Client: The target is Rex, a bacterial redox-sensing transcriptional repressor. What chemical problem does this site pose for a minibinder?

Consultant: It mixes greasy helical surfaces with polar side chains and exposed backbone. A binder has to cover the former while replacing the water it strips from the latter. Nothing here is measured in a lab: structures and outcomes alike come from computational prediction.

Client: The Rex sequence is: MKYNYSDIPEITVRRLSVYFHILKCLKDNNVEFISSKQLASLAHTNAVSVRKDFSYFGEFGKKHIGYNVNYLMKSIMKILNISKKNSYIIVGYGNLGTAISFFPGFKDENFFLKGIFDIKEEIIGKEPIEGVKVMHIDELNDFVKENRIKFAILSTPMNVAQVVSEKLAKAGIKGILNMTGRHIRVPEKTLVFDINIVTGLEWLSYFISKKGDKK

The starting binder is: SKEELVELLKRIEEKGPDNEFVKAFAFFVEPFVEYGFSLKDLAVLAKLFLVMGENFDEEKIKELLSELPEKVREYFTKYLKAYKKKNGIKDSS

The two are predicted to dock like this:
């Protein structure tokens, strides 16, 4: 029996990424099997959702044994199309962009940094990562087209996020990971995924404070 | 202590959501919380970003780095090296 990956709900796709990272950690700790209840607990969801999410692409569980961690992890890689190398660029090389460029998790998912772009003359031409120089944003269009880059991480200040996102779309970028915290608008053919990482920090700060206050 | 951590987080948040050190700190914290990142480790990381953003002091940074778990320390060390290169800060090693 075949299933159509294009019918997978967006929320299921997001949870698959969470499951993948949990399964990878379990594999690294030599855990061979995990129940839907255990996986749901680690993913902060429920077992019904876990089983429904995996039902879109087949039967993976064994009665009384659970899910095979390695098999399920590899199946998710195929569904998310992260079994092959994907190149990306960073636009905006402030401290956030610099932190992103060394995040080890992107290589684990076959995402490899190919270019860095900024407008600040004081950093253009510098090589903060061996083999990757900071280029002026005016070089972006030609670089993206020549190297057939499909993914970009947008980590500019908020006030230029819209203008830069338009440059990315015109250059042929198909997916933008928007880390500016500002909503951007681009043509429909360009996918945008918004991440507001500072909101997560504010949430954490609040709950750490509340735990200290409870009697 | 929890009181020290709350104070450190307040100082970071007061710089604003578009501040580059705030954004970098938030990014560093996100992937490590789920993998056993203790409150002590979070406080050390917060101190690192405050030192870098307010009064860069490489000796204090090296001292704070030695208090972090190896994987976090390795990641921050690469970040620090790139930060220094792009800002023209010489390696005092």
């Amino acid at each position: 029996m075949k299933y159509n990956y294009s019918d997978i709900p967006e929320i299921t796709v997001r949870r698959l990424s969470v499951y993948f990272h949990i399964l990878k950690c379990l594999k690294d700790n030599n855990v061979e099997f995990i129940s839907s209840k255990q996986l749901a607990s680690l993913a902060h969801t429920n077992a019904v959702s876990v089983r429904k999410d995996f039902s879109y692409f087949g039967e993976f569980g064994k009665k009384h044994i659970g899910y095979n961690v390695n098999y399920l992890m590899k199946s998710i890689m195929k569904i998310l199309n992260i079994s092959k190398k994907n190149s990306y660029i960073i636009v905006g090389y402030g401290n956030l962009g610099t932190a992103i460029s060394f995040f080890p998790g992107f290589k684990d998912e076959n995402f490899f940094l190919k270019g860095i772009f900024d407008i600040k003359e004081e950093i253009i031409g510098k090589e903060p990562i061996e083999g990757v120089k900071v280029m002026h944003i005016d070089e972006l269009n030609d670089f993206v087209k020549e190297n057939r880059i499909k993914f970009a991480i947008l980590s500019t200040p908020m006030n230029v996020a819209q203008v830069v996102s338009e440059k990315l779309a015109k250059a042929g970028i198909k997916g933008i990971l928007n880390m500016t915290g500002r909503h951007i608008r681009v043509p429909e053919k360009t996918l945008v995924f918004d991440i507001n990482i500072v909101t997560g920090l504010e949430w954490l700060s609040y709950f750490i404070s509340k735990k200290g206050d409870k009697k | 202590s929890k009181e020290e951590l709350v104070e450190l987080l307040k100082r970071i948040e007061e710089k604003g959501p578009d501040n580059e050190f705030v954004k970098a700190f938030a990014f560093f914290v996100e992937p490590f919380v789920e993998y056993g990142f203790s409150l002590k480790d979070l406080a050390v990381l917060a101190k690192l970003f405050l030192v870098m953003g307010e009064n860069f002091d490489e000796e204090k940074i090296k001292e704070l780095l030695s208090e972090l778990p190896e994987k976090v320390r390795e990641y921050f060390t690469k970040y620090l090296k790139a930060y220094k290169k792009k800002n023209g800060i010489k390696d005092s090693s």

Each mutant is compared with the template, the best design so far. Would Glu20→Asp be predicted to help or hurt the interaction?

Consultant: Neither, really, so the template stays. In the binder's second helix, Glu20 rests against Rex's Gly94 and Asn95 and hydrogen-bonds to the backbone of Asn95 and Leu96. Aspartate is one carbon shorter but keeps the charge and all these contacts.

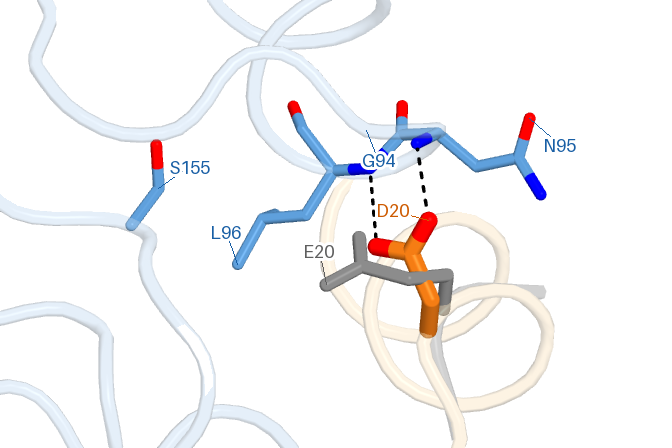
Glu20→Asp beside Rex's Gly94, Asn95 and Leu96, with the old side chain gray, the new one orange and target residues blue. In every panel, a dashed line is a polar contact in that particular model; the text follows the consensus of the predictions, so the two can differ.

Client: In the model, does Asp18→Leu + Phe27→Tyr tighten or loosen the complex?

Consultant: It loosens it greatly, leaving no reliable docking. The binder's loop residue Asp18 hydrogen-bonds to the backbone of Rex's Met158, which a leucine side chain cannot do. Phe27, in the second helix, nestles among Rex's Leu96, Ala99, Ile100, Phe103, Met179 and Ile197, where a hydroxyl may lack a partner. Either swap could be responsible.

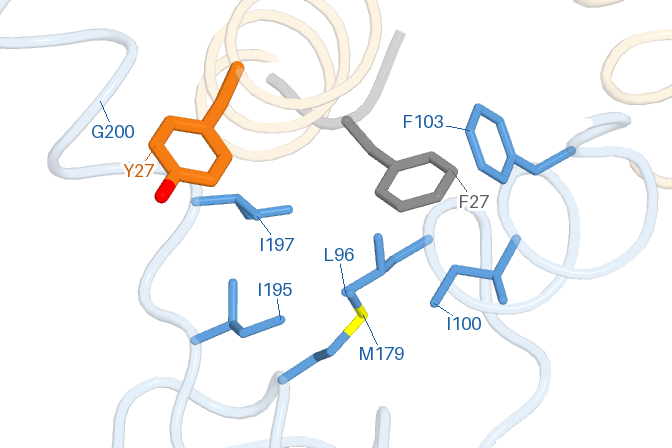
Phe27→Tyr, overlaid on the template's pose, among Rex's Leu96, Ile100, Phe103, Met179 and Ile197.

Client: Choose a predicted label for Glu13→Ile + Lys23→Gln: beneficial, detrimental or neutral.

Consultant: Strongly detrimental, with no trustworthy pose. In the template, first-helix Glu13 hydrogen-bonds to Rex's Ser205, and second-helix Lys23 lies against Rex's Leu96. Isoleucine cannot make that bond, and glutamine is shorter than lysine and uncharged. Their effects cannot be separated.

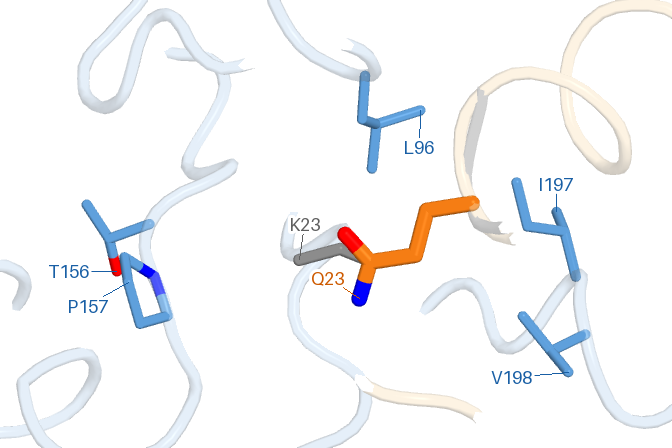
Lys23→Gln near Rex's Leu96, Ile197 and Val198.

Client: Would Glu13→Gly + Val29→Leu be expected to help or hurt?

Consultant: Hurt, badly; the model cannot place this binder with confidence. Glycine removes the side chain that bonds to Rex's Ser205 and may destabilize the helix. Val29, in the second helix, touches Rex's Leu204, and the larger leucine might crowd it.

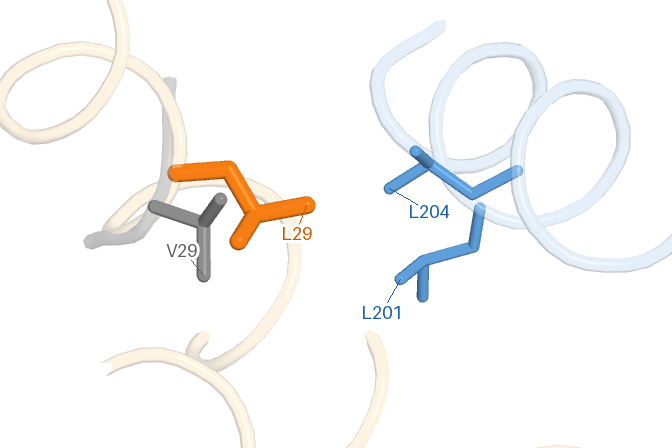
Val29→Leu beside Rex's Leu201 and Leu204.

Client: Does Tyr79→His + Gly88→Tyr tighten or loosen the modelled complex?

Consultant: It loosens it sharply, and the pose becomes uncertain. Tyr79, in the binder's fifth helix, covers Rex's Asn95, Thr98 and Ala99, and histidine offers a smaller, more polar ring. Loop residue Gly88 only grazes Rex's Lys126, but tyrosine there may restrict the backbone. Both explanations are tentative.

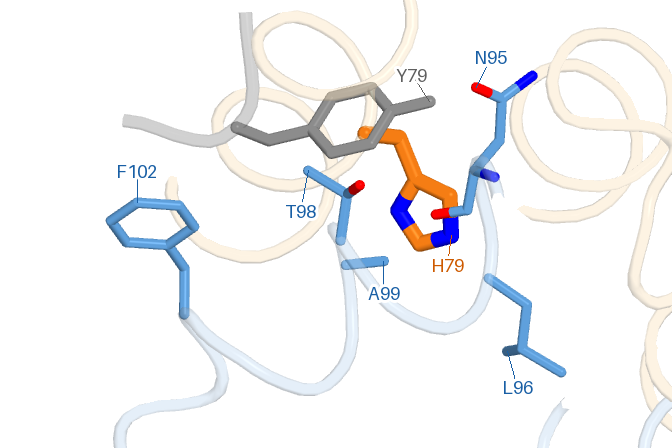
Tyr79→His, overlaid on the template's pose, near Rex's Asn95, Thr98 and Ala99.

Client: Which predicted label fits Lys23→Asn + Lys78→Tyr?

Consultant: Severely detrimental, again without a dependable pose. The binder's Lys23 meets Rex's Leu96, and fifth-helix Lys78 meets Rex's Phe102. Lysine's long hydrocarbon stem can cover such greasy residues while its charge stays in water. Short asparagine and rigid tyrosine may imitate that poorly.

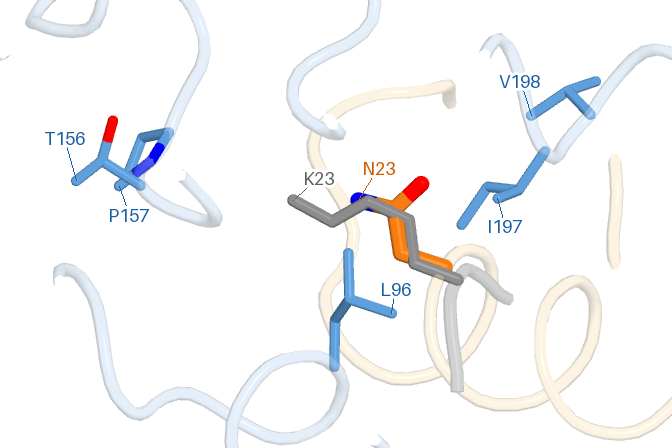
Lys23→Asn near Rex's Leu96, Ile197 and Val198.

Client: Would Leu9→Ile + Lys85→Leu help or hurt predicted binding?

Consultant: Help, and this mutant becomes the template. In the first helix, Leu9 touches Rex's Ser205, while Ile9 also reaches Leu201. In the fifth, Lys85 touches Rex's Pro128, while Leu85 also leans on Lys126 and gains a backbone hydrogen bond with it. The added nonpolar contact plausibly outweighs losses elsewhere, including the binder's Glu13 bond to Ser205. Neither swap can claim the credit yet.

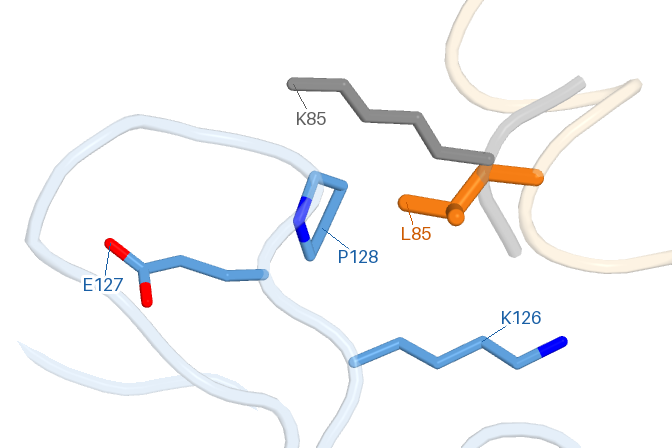
Lys85→Leu beside Rex's Lys126, Glu127 and Pro128.

Client: Does Leu85→Glu tighten or loosen the computed complex?

Consultant: It loosens it, so Leu85 stays. Glutamate hardly reaches Rex's Lys126, and both the backbone bond and the Pro128 contact disappear. Despite the possible charge pairing with lysine, this Rex loop seems to prefer a nonpolar partner.

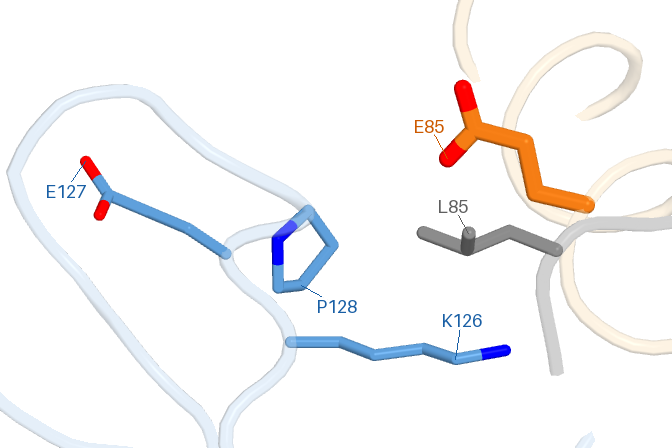
Leu85→Glu beside Rex's Lys126, Glu127 and Pro128.

Client: Is Lys23→Tyr + Lys86→Arg predicted to be beneficial, detrimental or neutral?

Consultant: Strongly detrimental. Tyr23 extends from Rex's Leu96 to Ile197 and Val198. In the fifth helix, Lys86 hydrogen-bonds to Rex's Thr98 and the backbone of Tyr93 and Gly94; Arg86 trades the Gly94 bond for one to Asn95. Meanwhile the binder's Glu20 loses its bond to Leu96, Val22 leaves Val198 and Ile9 leaves Leu201. Added bulk may be displacing neighbors.

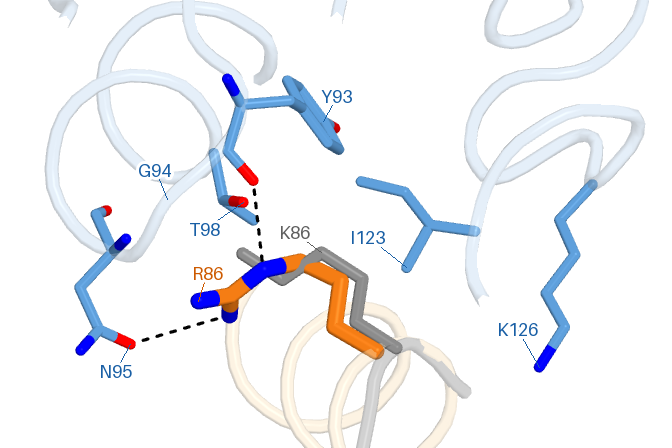
Lys86→Arg among Rex's Tyr93, Gly94, Asn95, Thr98 and Ile123.

Client: Would Lys86→Arg alone be expected to help or hurt?

Consultant: Help, and it joins the template. Like lysine, arginine lies against Rex's Tyr93 and Ile123, but its broad guanidinium group offers more donors, and it bonds to Asn95 as well as Thr98 and the Tyr93 backbone. That probably explains the gain, and points to Tyr23 as the previous mutant's problem.

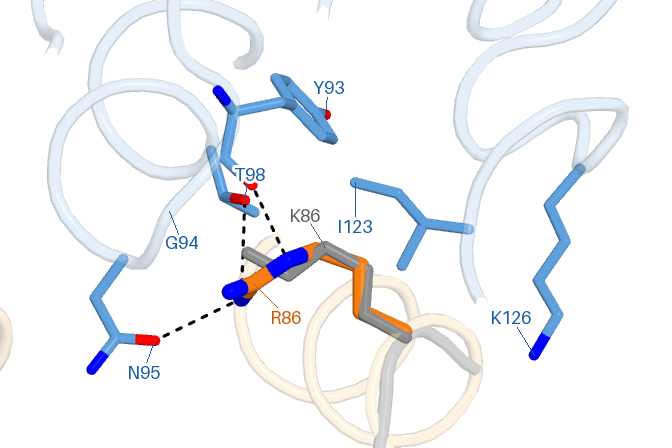
Lys86→Arg with Rex's Tyr93, Asn95, Thr98 and Ile123.

Client: In the model, does Leu85→Glu + Arg86→Ala tighten or loosen the complex?

Consultant: It loosens it greatly. Glu85 keeps the backbone bond to Rex's Lys126 but gives up leucine's packing. Ala86 loses all of arginine's hydrogen bonds and merely brushes Rex's Ile123 and Lys126. Glu85 alone costs less on an earlier template, so losing that polar network likely adds to the damage.

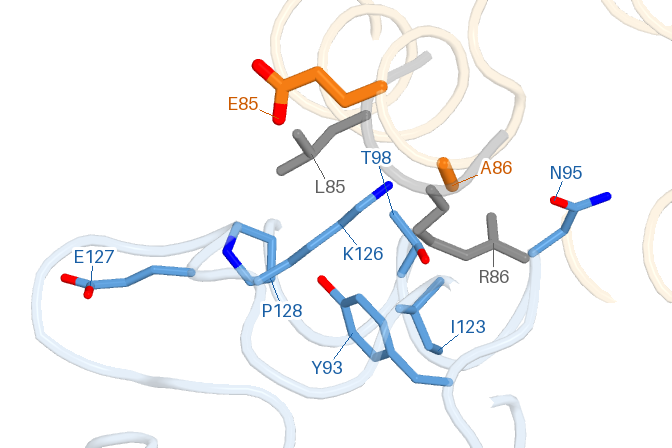
Leu85→Glu + Arg86→Ala near Rex's Tyr93, Asn95, Thr98, Lys126 and Pro128.

Client: Choose a predicted label for Glu20→Asp + Ala82→Thr.

Consultant: Neutral, so neither is kept. Asp20 adds a hydrogen bond to Rex's Asn95. In the fifth helix, Ala82 touches Rex's Phe102, and threonine also reaches Tyr93 and Thr98. However, the binder's Asp18 and Leu85 lose their bonds to Met158 and Lys126, so gains and losses may cancel.

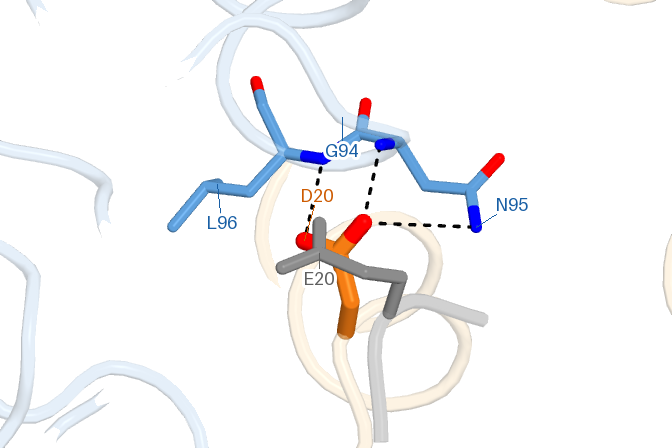
Glu20→Asp beside Rex's Gly94, Asn95 and Leu96.

Client: Would Lys23→Gly + Leu39→Ile help or hurt the predicted interaction?

Consultant: Hurt, by a wide margin. In the third helix, Ile39 touches Rex's Ile208 just as leucine does. Gly23 nearly loses contact with Rex's Leu96, while the binder's Asp18 leaves Met158 and Glu20 loses its Leu96 bond. Glycine is the likelier cause, since it removes packing and favors helices poorly, but it is not tested alone.

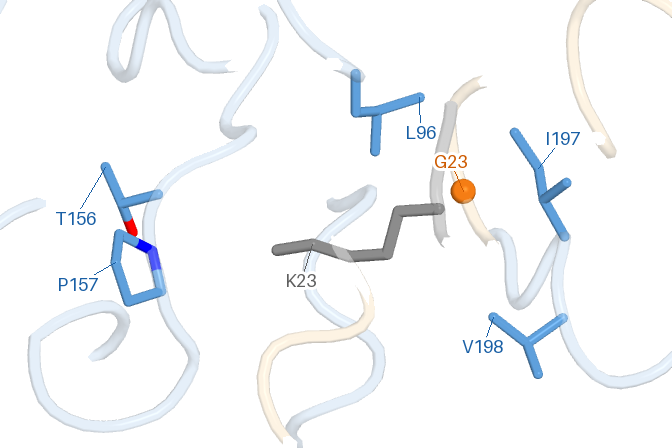
Lys23→Gly near Rex's Leu96 and Ile197.

Client: Does Leu85→Lys tighten or loosen the modelled complex?

Consultant: It loosens it. The original lysine still touches Rex's Pro128 but loses both the packing and the backbone bond with Lys126. This reversal shows that Leu85 contributes in its own right. Since both charges fare worse here, leucine's nonpolar shape probably matters more than electrostatics.

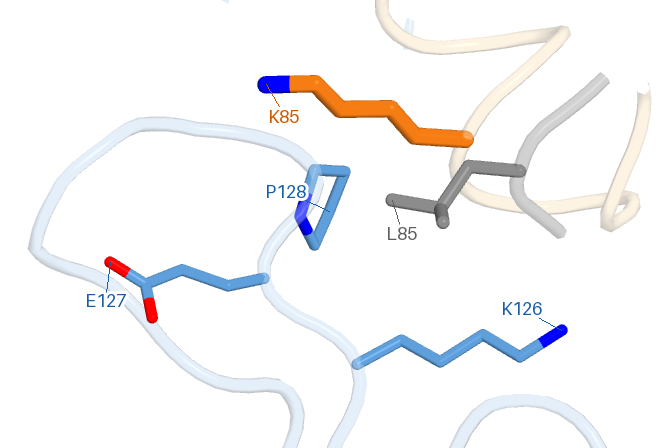
Leu85→Lys beside Rex's Lys126, Glu127 and Pro128.

Client: Which predicted label fits Pro31→Val + Tyr79→Phe?

Consultant: Beneficial, and both enter the template. In the second helix, Val31 touches Rex's Phe103 as proline does, and Phe79 covers Rex's Asn95, Thr98 and Ala99 as tyrosine does, so their own contacts do not explain the gain. Elsewhere, the binder's Asp18 picks up Pro157 and Ala26 picks up Val198. Removing proline may relax the helix, or removing the hydroxyl may ease burial of the ring.

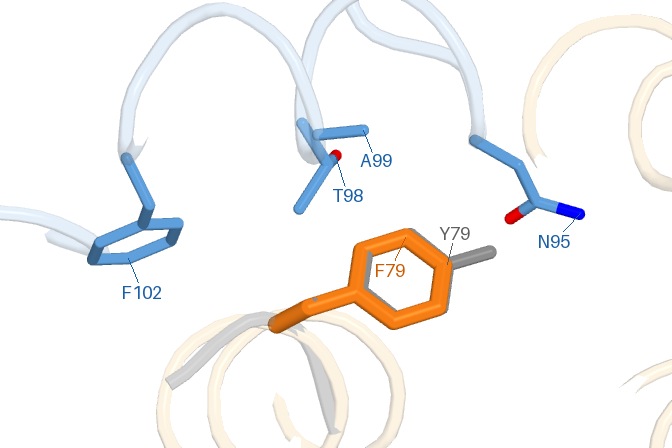
Tyr79→Phe near Rex's Asn95, Thr98, Ala99 and Phe102.

Client: On this template, would Glu20→Asp be predicted to help or hurt?

Consultant: Neither, really, so Glu20 stays. Aspartate keeps the bonds to Rex's backbone and adds one to Asn95, while small contacts come and go elsewhere. Either acid seems to serve.

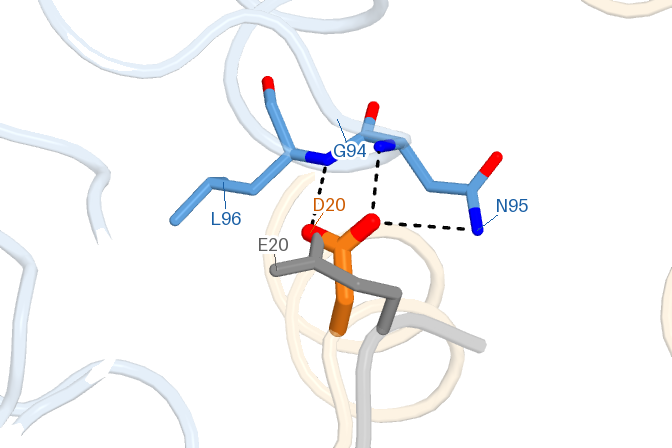
Glu20→Asp with Rex's Gly94, Asn95 and Leu96.

Client: Which design is best overall?

Consultant: The one carrying Leu9→Ile + Pro31→Val + Tyr79→Phe + Lys85→Leu + Arg86 in place of Lys86. It is predicted to bind far better than the start, with a confidently modelled interface.

Its sequence is: SKEELVELIKRIEEKGPDNEFVKAFAFFVEVFVEYGFSLKDLAVLAKLFLVMGENFDEEKIKELLSELPEKVREYFTKFLKAYKLRNGIKDSS

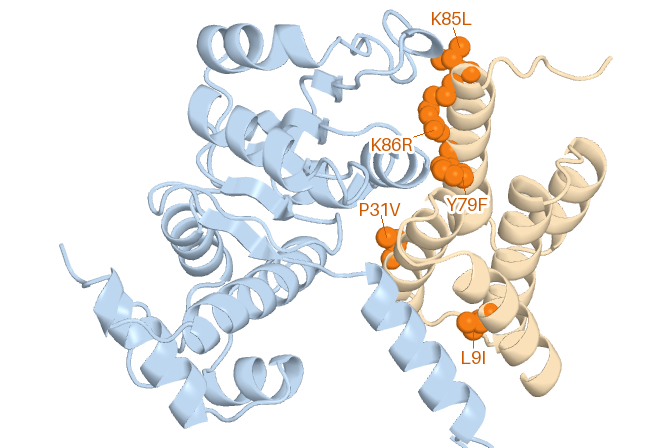
The final complex, with Rex pale blue, the binder pale orange and side chains that differ from the start as orange spheres.

Client: So what does Rex want from a binder?

Consultant: The predictions favor a nonpolar center with polar anchors, carried mainly by the binder's second and fifth helices. Phe27 fills the greasy patch around Rex's Leu96, Ile100 and Phe103, while Tyr75 and Phe79 cover the stretch from Asn95 to Phe103. Ile9, Phe25 and Ala26 meet Rex's Leu201. Ile9, Val31 and Phe79 are supported only as members of pairs.

The clearest preferences are arginine at binder position 86, bonding to Rex's Tyr93, Asn95 and Thr98, and leucine at 85, against Lys126 and Pro128. Either acid at 20 can engage the backbone of Rex's Asn95 and Leu96.

The predictions argue against lysine or glutamate at 85 and against cutting 86 down to alanine. They also favor keeping Lys23, since every mutant replacing it fares far worse, though always alongside another swap. Similar caution applies to Glu13, Asp18 and Phe27. Extra contacts alone are no reason to keep a swap, especially when neighboring anchors are lost.